The target was large ribosomal subunit protein uL24.

Target sequence: MKSHVKKGDEVEVISGGSKGKRGKVLSVNAKKQQVVVEGARTMKKAIRRSEQNPDGGIVDQDGPIHLSNVKKLG

Starting nanobody, numbered sequentially along the chain: QVQLVESGGGSVQAGGSLRLSCAASGRTISNYAMAWFRQAPGKERENVAVIAWDRTMRYYAESVKGRFTISRDNAKNTVYLQMNSLKPEDTAVYYCAAGKPGGDIPLPENKFQYWGQGTQVTVSS

Predicted starting complex, target first:
């Protein structure tokens, strides 16, 4: 499978729940036809207690969206 | 060794905006989580925001959510804090910090190894 965008490209989300968002491509999975765009599909993630974070925490994580939902800018 | 130098601090009226920058030198920050902390007079230093090395995860203190945005440019070896809708309560010295490389992003102050000198932000009403 091929992808019309690559890591580092600026894109706009043109459909789906994140429509209208713009950001940089963080990763592309061409086999699943998915892309992670910085700030486009931001979800809450509970990080588990560990040596690094003894109390855990809640962070924002960017999740994948379908490649057909983005267009390359510039 | 990583040296961190903050810039962009200053005085602004409430409701205004400032953009802080943190320039790193000595080594690349591309594999480090990066953070902004702040310390107001008479208060303990607090975590304001953290961004993962790969930019996929971010933490924000509740007091700044929706107003502040952390970002990074690994090619420029620089971290930013965009501060909008500033309030007098945001007055503090702001510090840039670098954590150790690892899995989940670090949140506690004691998990950050390198620190900048701080830059003063003053918000007047």
């Amino acid at each position: 499978m091929k992808s019309h965008v690559k890591k580092g490209d600026e894109v706009e989300v043109i459909s789906g729940g994140s429509k209208g968002k713009r950001g940089k491509v963080l990763s592309v999975n061409a086999k699943k036809q998915q892309v992670v765009v910085e700030g486009a599909r931001t979800m809450k993630k509970a990080i588990r207690r560990s040596e690094q974070n003894p109390d855990g925490g809640i962070v924002d994580q960017d999740g994948p969206i379908h490649l057909s939902n983005v267009k390359k800018l510039g | 060794q990583v040296q961190l130098v903050e810039s962009g601090g200053g005085s602004v009226q409430a409701g205004g905006s400032l953009r802080l920058s943190c320039a790193a030198s000595g080594r690349t920050i591309s594999n480090y989580a990066m953070a902004w902390f702040r310390q107001a007079p008479g208060k303990e230093r607090e975590n304001v925001a953290v961004i993962a090395w790969d930019r996929t995860m971010r933490y924000y203190a509740e007091s700044v959510k929706g107003r502040f945005t952390i970002s990074r440019d690994n090619a420029k070896n620089t971290v930013y804090l965009q501060m909008n809708s500033l309030k007098p309560e945001d007055t503090a010295v702001y510090y840039c910090a670098a954590g150790k490389p690892g899995g989940d992003i670090p949140l506690p102050e004691n998990k950050f190894q390198y620190w900048g000198q701080g830059t003063q932000v003053t918000v007047s009403s």

All structures and changes in binding were predicted computationally, and none was confirmed by measurement.

The first candidate carried R55N+Y59R in the binder's CDR2. R55 had packed against target L26 and formed a salt bridge with E38, close to the like-charged K24, while Y59 only grazed target I58 and V59. Predicted affinity was greatly reduced. No reliable pose emerged, and neither mutation could be blamed individually.

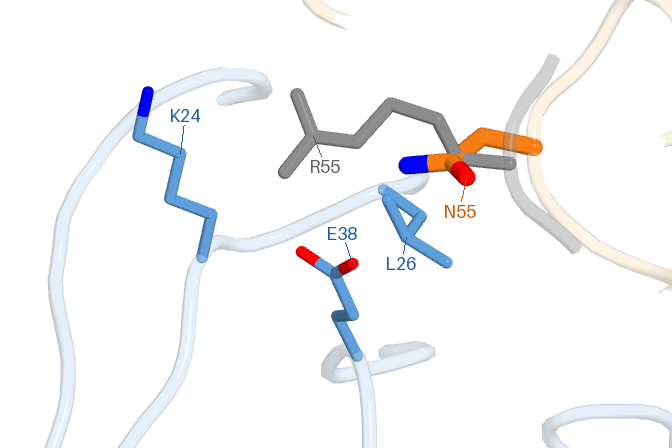
R55N beside target K24, L26 and E38, with the old side chain gray, the new one orange and target residues blue. Throughout, dashed lines are the polar contacts of just the one model drawn; the text counts only contacts that most of the models share.

Y59K+G103A+L107I altered the same tyrosine and two CDR3 residues. G103 had brushed target Q52, and L107 had packed on target I47 and made a backbone hydrogen bond to N53. In silico, this looked like a major downgrade. The complex could not be modelled with confidence, although Y59 had now been replaced by a cation in both candidates.

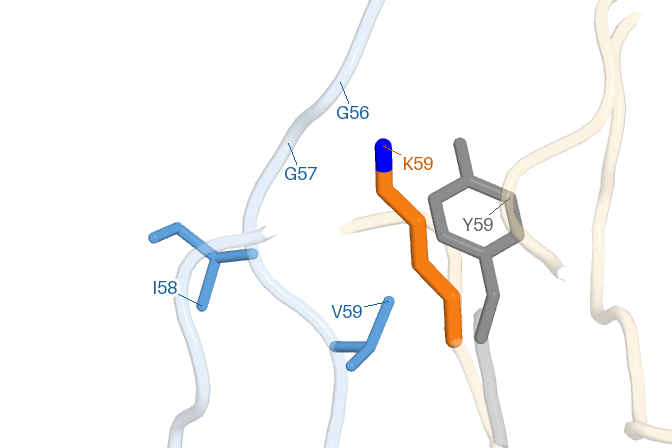
Y59K beside target G56, G57, I58 and V59.

R55T+L107Y replaced the arginine paired with target E38 and the leucine resting on target I47. The predicted effect on binding was strongly negative. Again there was no dependable pose. Tyrosine may have been too bulky for the leucine's site, but its effect was not isolated.

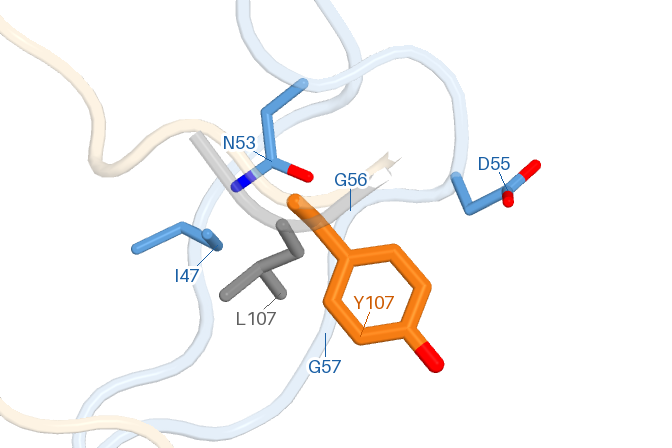
L107Y beside target I47, N53, D55, G56 and G57.

D54Q+R55G changed an aspartate that skimmed target L26 and removed the neighbouring arginine side chain. The computed verdict was neutral. Q54 still skimmed L26, and G55 lay lightly against target L26 and D62. In CDR3, I105 gained packing on target I47, while D104 lost its contacts with I47 and Q52. The salt bridge to E38 thus appeared dispensable, perhaps because repulsion from K24 had offset it.

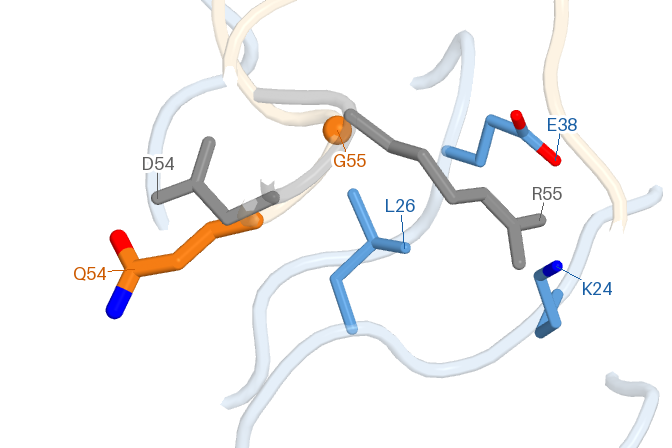
D54Q+R55G beside target K24, L26 and E38.

P106I replaced a CDR3 proline that packed on target Q52. Predicted affinity was essentially unchanged. Isoleucine kept that contact, and binder I105 and L107 gained packing on target I47 and V59, respectively, while D104 lost I47 and Q52. The loop seemed to have traded contacts without net benefit.

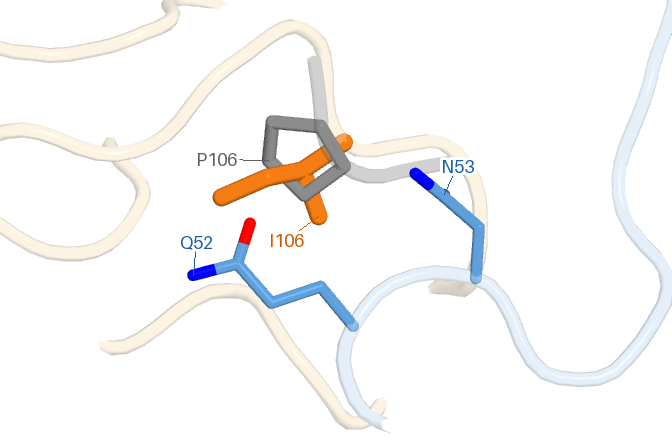
P106I beside target Q52 and N53.

Y59G+P106H removed the ring near target I58 and V59 and exchanged the proline on target Q52 for histidine. Modelling suggested a severe downgrade. No trustworthy pose was available to explain it, though glycine in place of a large aromatic residue could have loosened the base of CDR2.

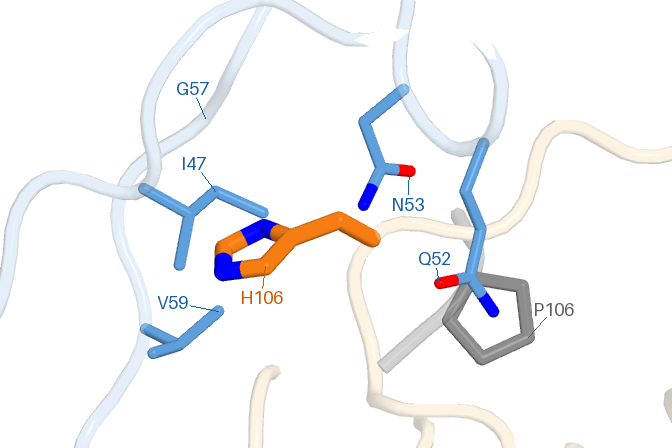
P106H laid onto the parent's pose, beside target I47, Q52, N53, G57 and V59.

M57T shortened a CDR2 methionine that packed against target Q61. Its computed effect on binding was positive, and the candidate became the parent sequence. T57 packed on target V59 and hydrogen-bonded to Q61. Threonine offers both a methyl and a hydroxyl group, and its β-branching favors extended backbones, which probably suited this partly polar target strand.

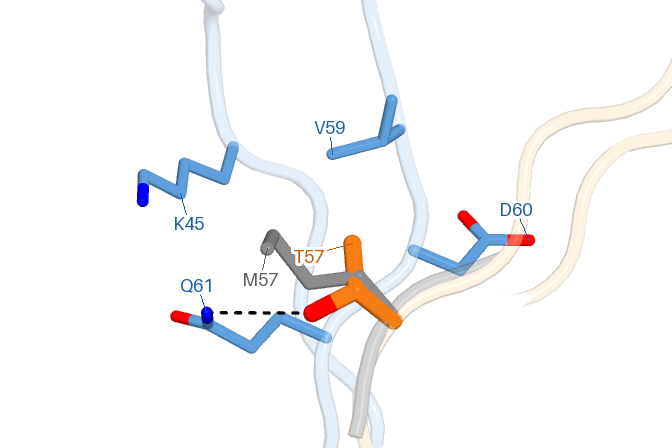
M57T beside target K45, V59, D60 and Q61.

T56I+P106I was built on the new parent sequence, in which T56 packed on target L26 and shared a backbone hydrogen bond with D62, and P106 rested on target Q52. The prediction was unfavorable. I56 kept its contacts and added packing on target V36 and D62, and I106 stayed on Q52. However, binder D104 lost its contacts with target I47 and Q52, along with a salt bridge to K45 present in this parent.

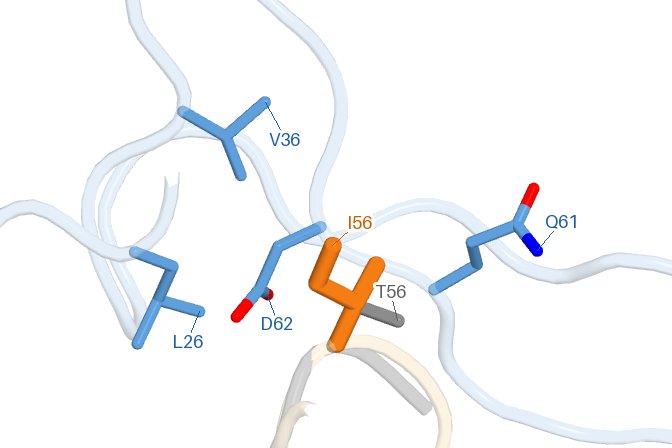
T56I beside target L26, V36, Q61 and D62.

T56I was then applied alone to the threonine lying against target L26 and D62. Predicted affinity was reduced. The extra packing recurred, as did the loss of the salt bridge between binder D104 and target K45. In this background, the larger side chain may have shifted the binder at the expense of CDR3.

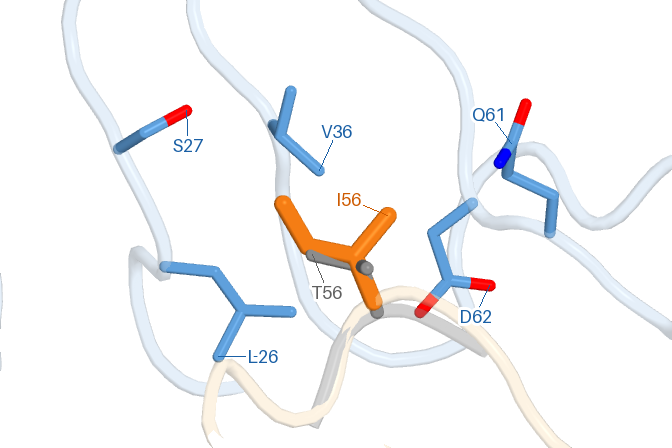
T56I beside target L26, S27, V36, Q61 and D62.

D54E lengthened the acidic residue at the edge of target L26. In silico, it appeared to be a downgrade. E54 gained no contacts, and binder R55 lost both its salt bridge to target E38 and its proximity to K24. Since that bridge had been lost earlier at no apparent cost, the contacts did not fully explain the result.

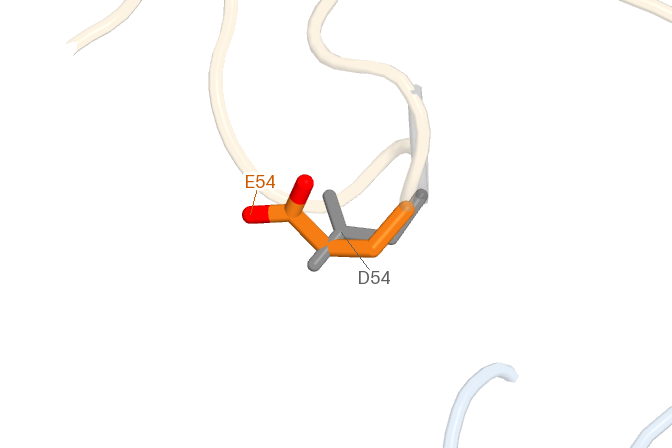
D54E, with no target residue close enough to be drawn.

R55G+P106I removed the arginine that reached target K24, L26 and E38 and replaced the proline on target Q52. The predicted effect was positive, and both mutations entered the parent sequence. G55 made only light contact with target L26 and D62, I106 packed on Q52, and binder framework residue R72 gained a backbone hydrogen bond to target K24. Binder I105 moved its packing from target V59 to I47, while D104 lost I47 and Q52. Removing the arginine may have let the framework approach, but neither mutation was tested alone alongside T57.

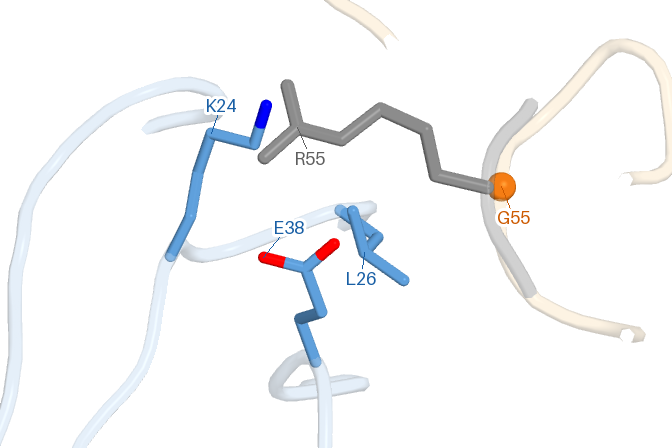
R55G beside target K24, L26 and E38.

T56I+G102K+I106P changed the threonine on target L26 and D62 and a CDR3 glycine with no steady target contact, and restored proline against target Q52. The computed verdict was favorable, making this the parent sequence. I56 packed on target L26 and V36 and kept the backbone bond to D62. K102 made a backbone hydrogen bond to Q52, on which P106 still packed. Binder D104 took over target I47 from I105, and L107 gained packing on target N53. T56I had been unfavorable beside R55, so G55 may have made room for it, or the CDR3 mutations may have outweighed its cost.

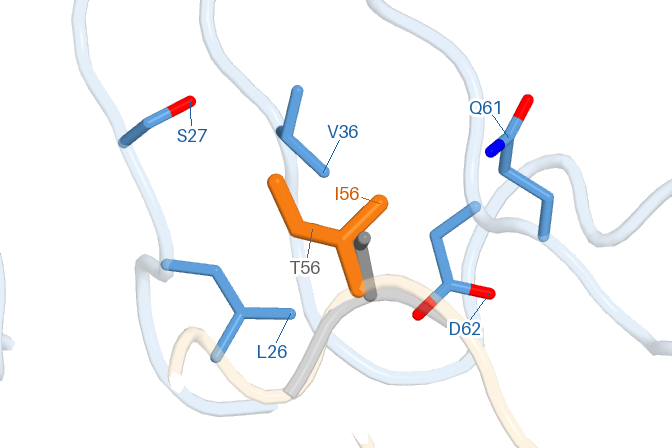
T56I in this candidate, beside target L26, S27, V36, Q61 and D62.

Y59F removed the hydroxyl from the tyrosine bordering target I58 and V59. Predicted affinity stayed about the same, and the parent sequence was retained. F59 packed on target V59, suggesting that the ring alone sufficed at this position.

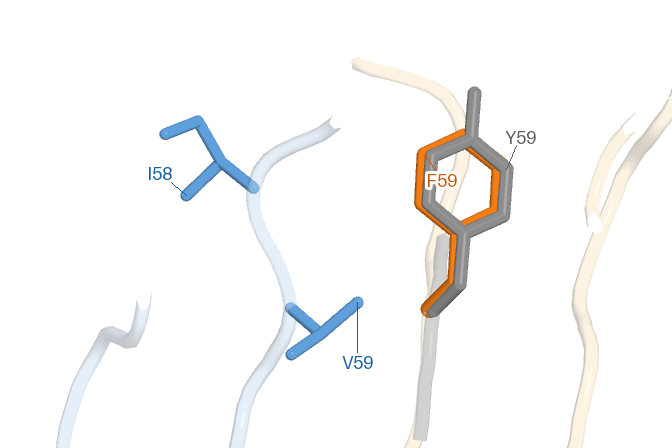
Y59F beside target I58 and V59.

G55A+Y59N enlarged the glycine near target L26 and D62 and replaced the ring near target I58 and V59. Modelling indicated a large downgrade. A55 packed on L26 and N59 on V59, but CDR3 rearranged. Binder K102 and I105 lost their hydrogen bonds to target Q52 and N53, and D104 left I47, although P106 gained packing on N53 and L107 on Q52. The ring may have supported the loop, or alanine may have strained a turn suited to glycine.

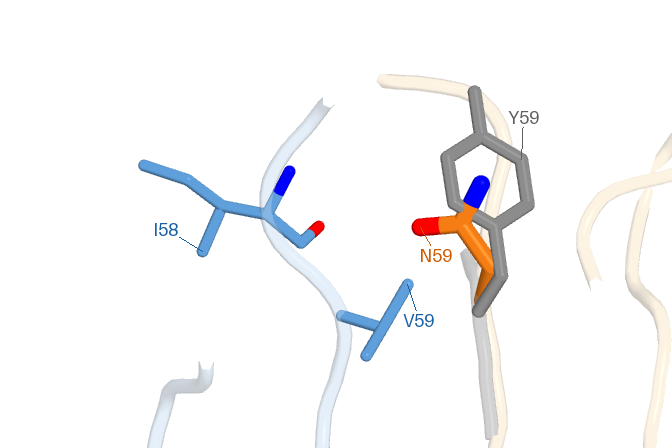
Y59N beside target I58 and V59.

R58L+Y59L+P101F changed three binder residues. R58 had formed a backbone hydrogen bond with target D60 and a salt bridge with D62, Y59 had grazed target I58 and V59, and P101 had brushed target Q52. The computed effect on binding was strongly negative. No credible pose was obtained. Every candidate lacking an aromatic residue at position 59 had fared badly, though each carried other mutations too.

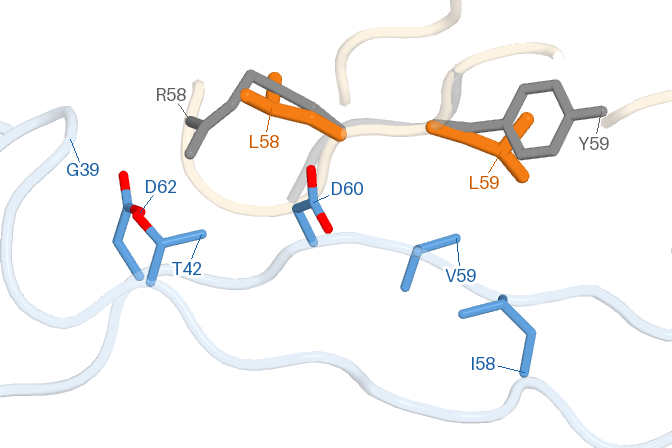
R58L+Y59L laid onto the parent's pose, beside target G39, T42, I58, V59, D60 and D62.

R58N alone replaced the arginine bonded to target D60 and D62. The prediction was unfavorable. N58 preserved the backbone bond to D60 but lost the salt bridge to D62, which suggested that the positive charge mattered beside this acidic stretch.

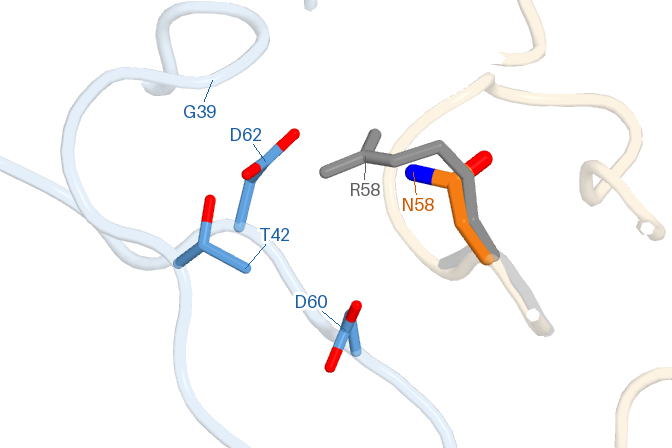
R58N beside target G39, T42, D60 and D62.

The best design overall therefore carried R55G+T56I+M57T+G102K. It was predicted to bind far better than the starting nanobody, with a confidently modelled interface.

Final sequence: QVQLVESGGGSVQAGGSLRLSCAASGRTISNYAMAWFRQAPGKERENVAVIAWDGITRYYAESVKGRFTISRDNAKNTVYLQMNSLKPEDTAVYYCAAGKPKGDIPLPENKFQYWGQGTQVTVSS

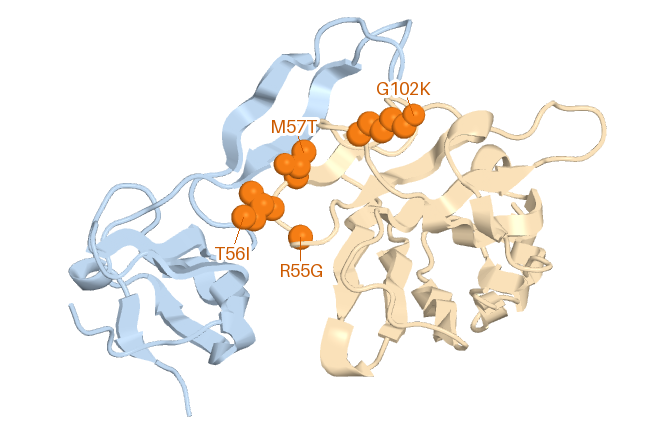
The final complex, with the target pale blue, the binder pale orange and side chains that differ from the start as orange spheres.

The predictions favored a binder whose CDR2 paired backbone to backbone with target D60 and D62. Along that strand, they favored threonine at binder position 57, against target V59 and Q61, and arginine at 58, opposite D62. An aromatic residue at 59 appeared important despite its light contact. Glycine at 55 accompanied a framework bond to target K24, while isoleucine at 56 covered target L26 and V36 but appeared in an improved design only together with G55 and K102.

CDR3 held target I47 and the loop from E51 to N53 through packing and backbone hydrogen bonds involving binder K102, D104 to P108, and K111. Proline or isoleucine served at 106, and leucine was retained at 107. The predictions argued against removing the charge at 58, lengthening D54 to glutamate or placing I56 beside R55. Less certainly, because these changes were never isolated, they also argued against replacing L107 or losing the ring at 59.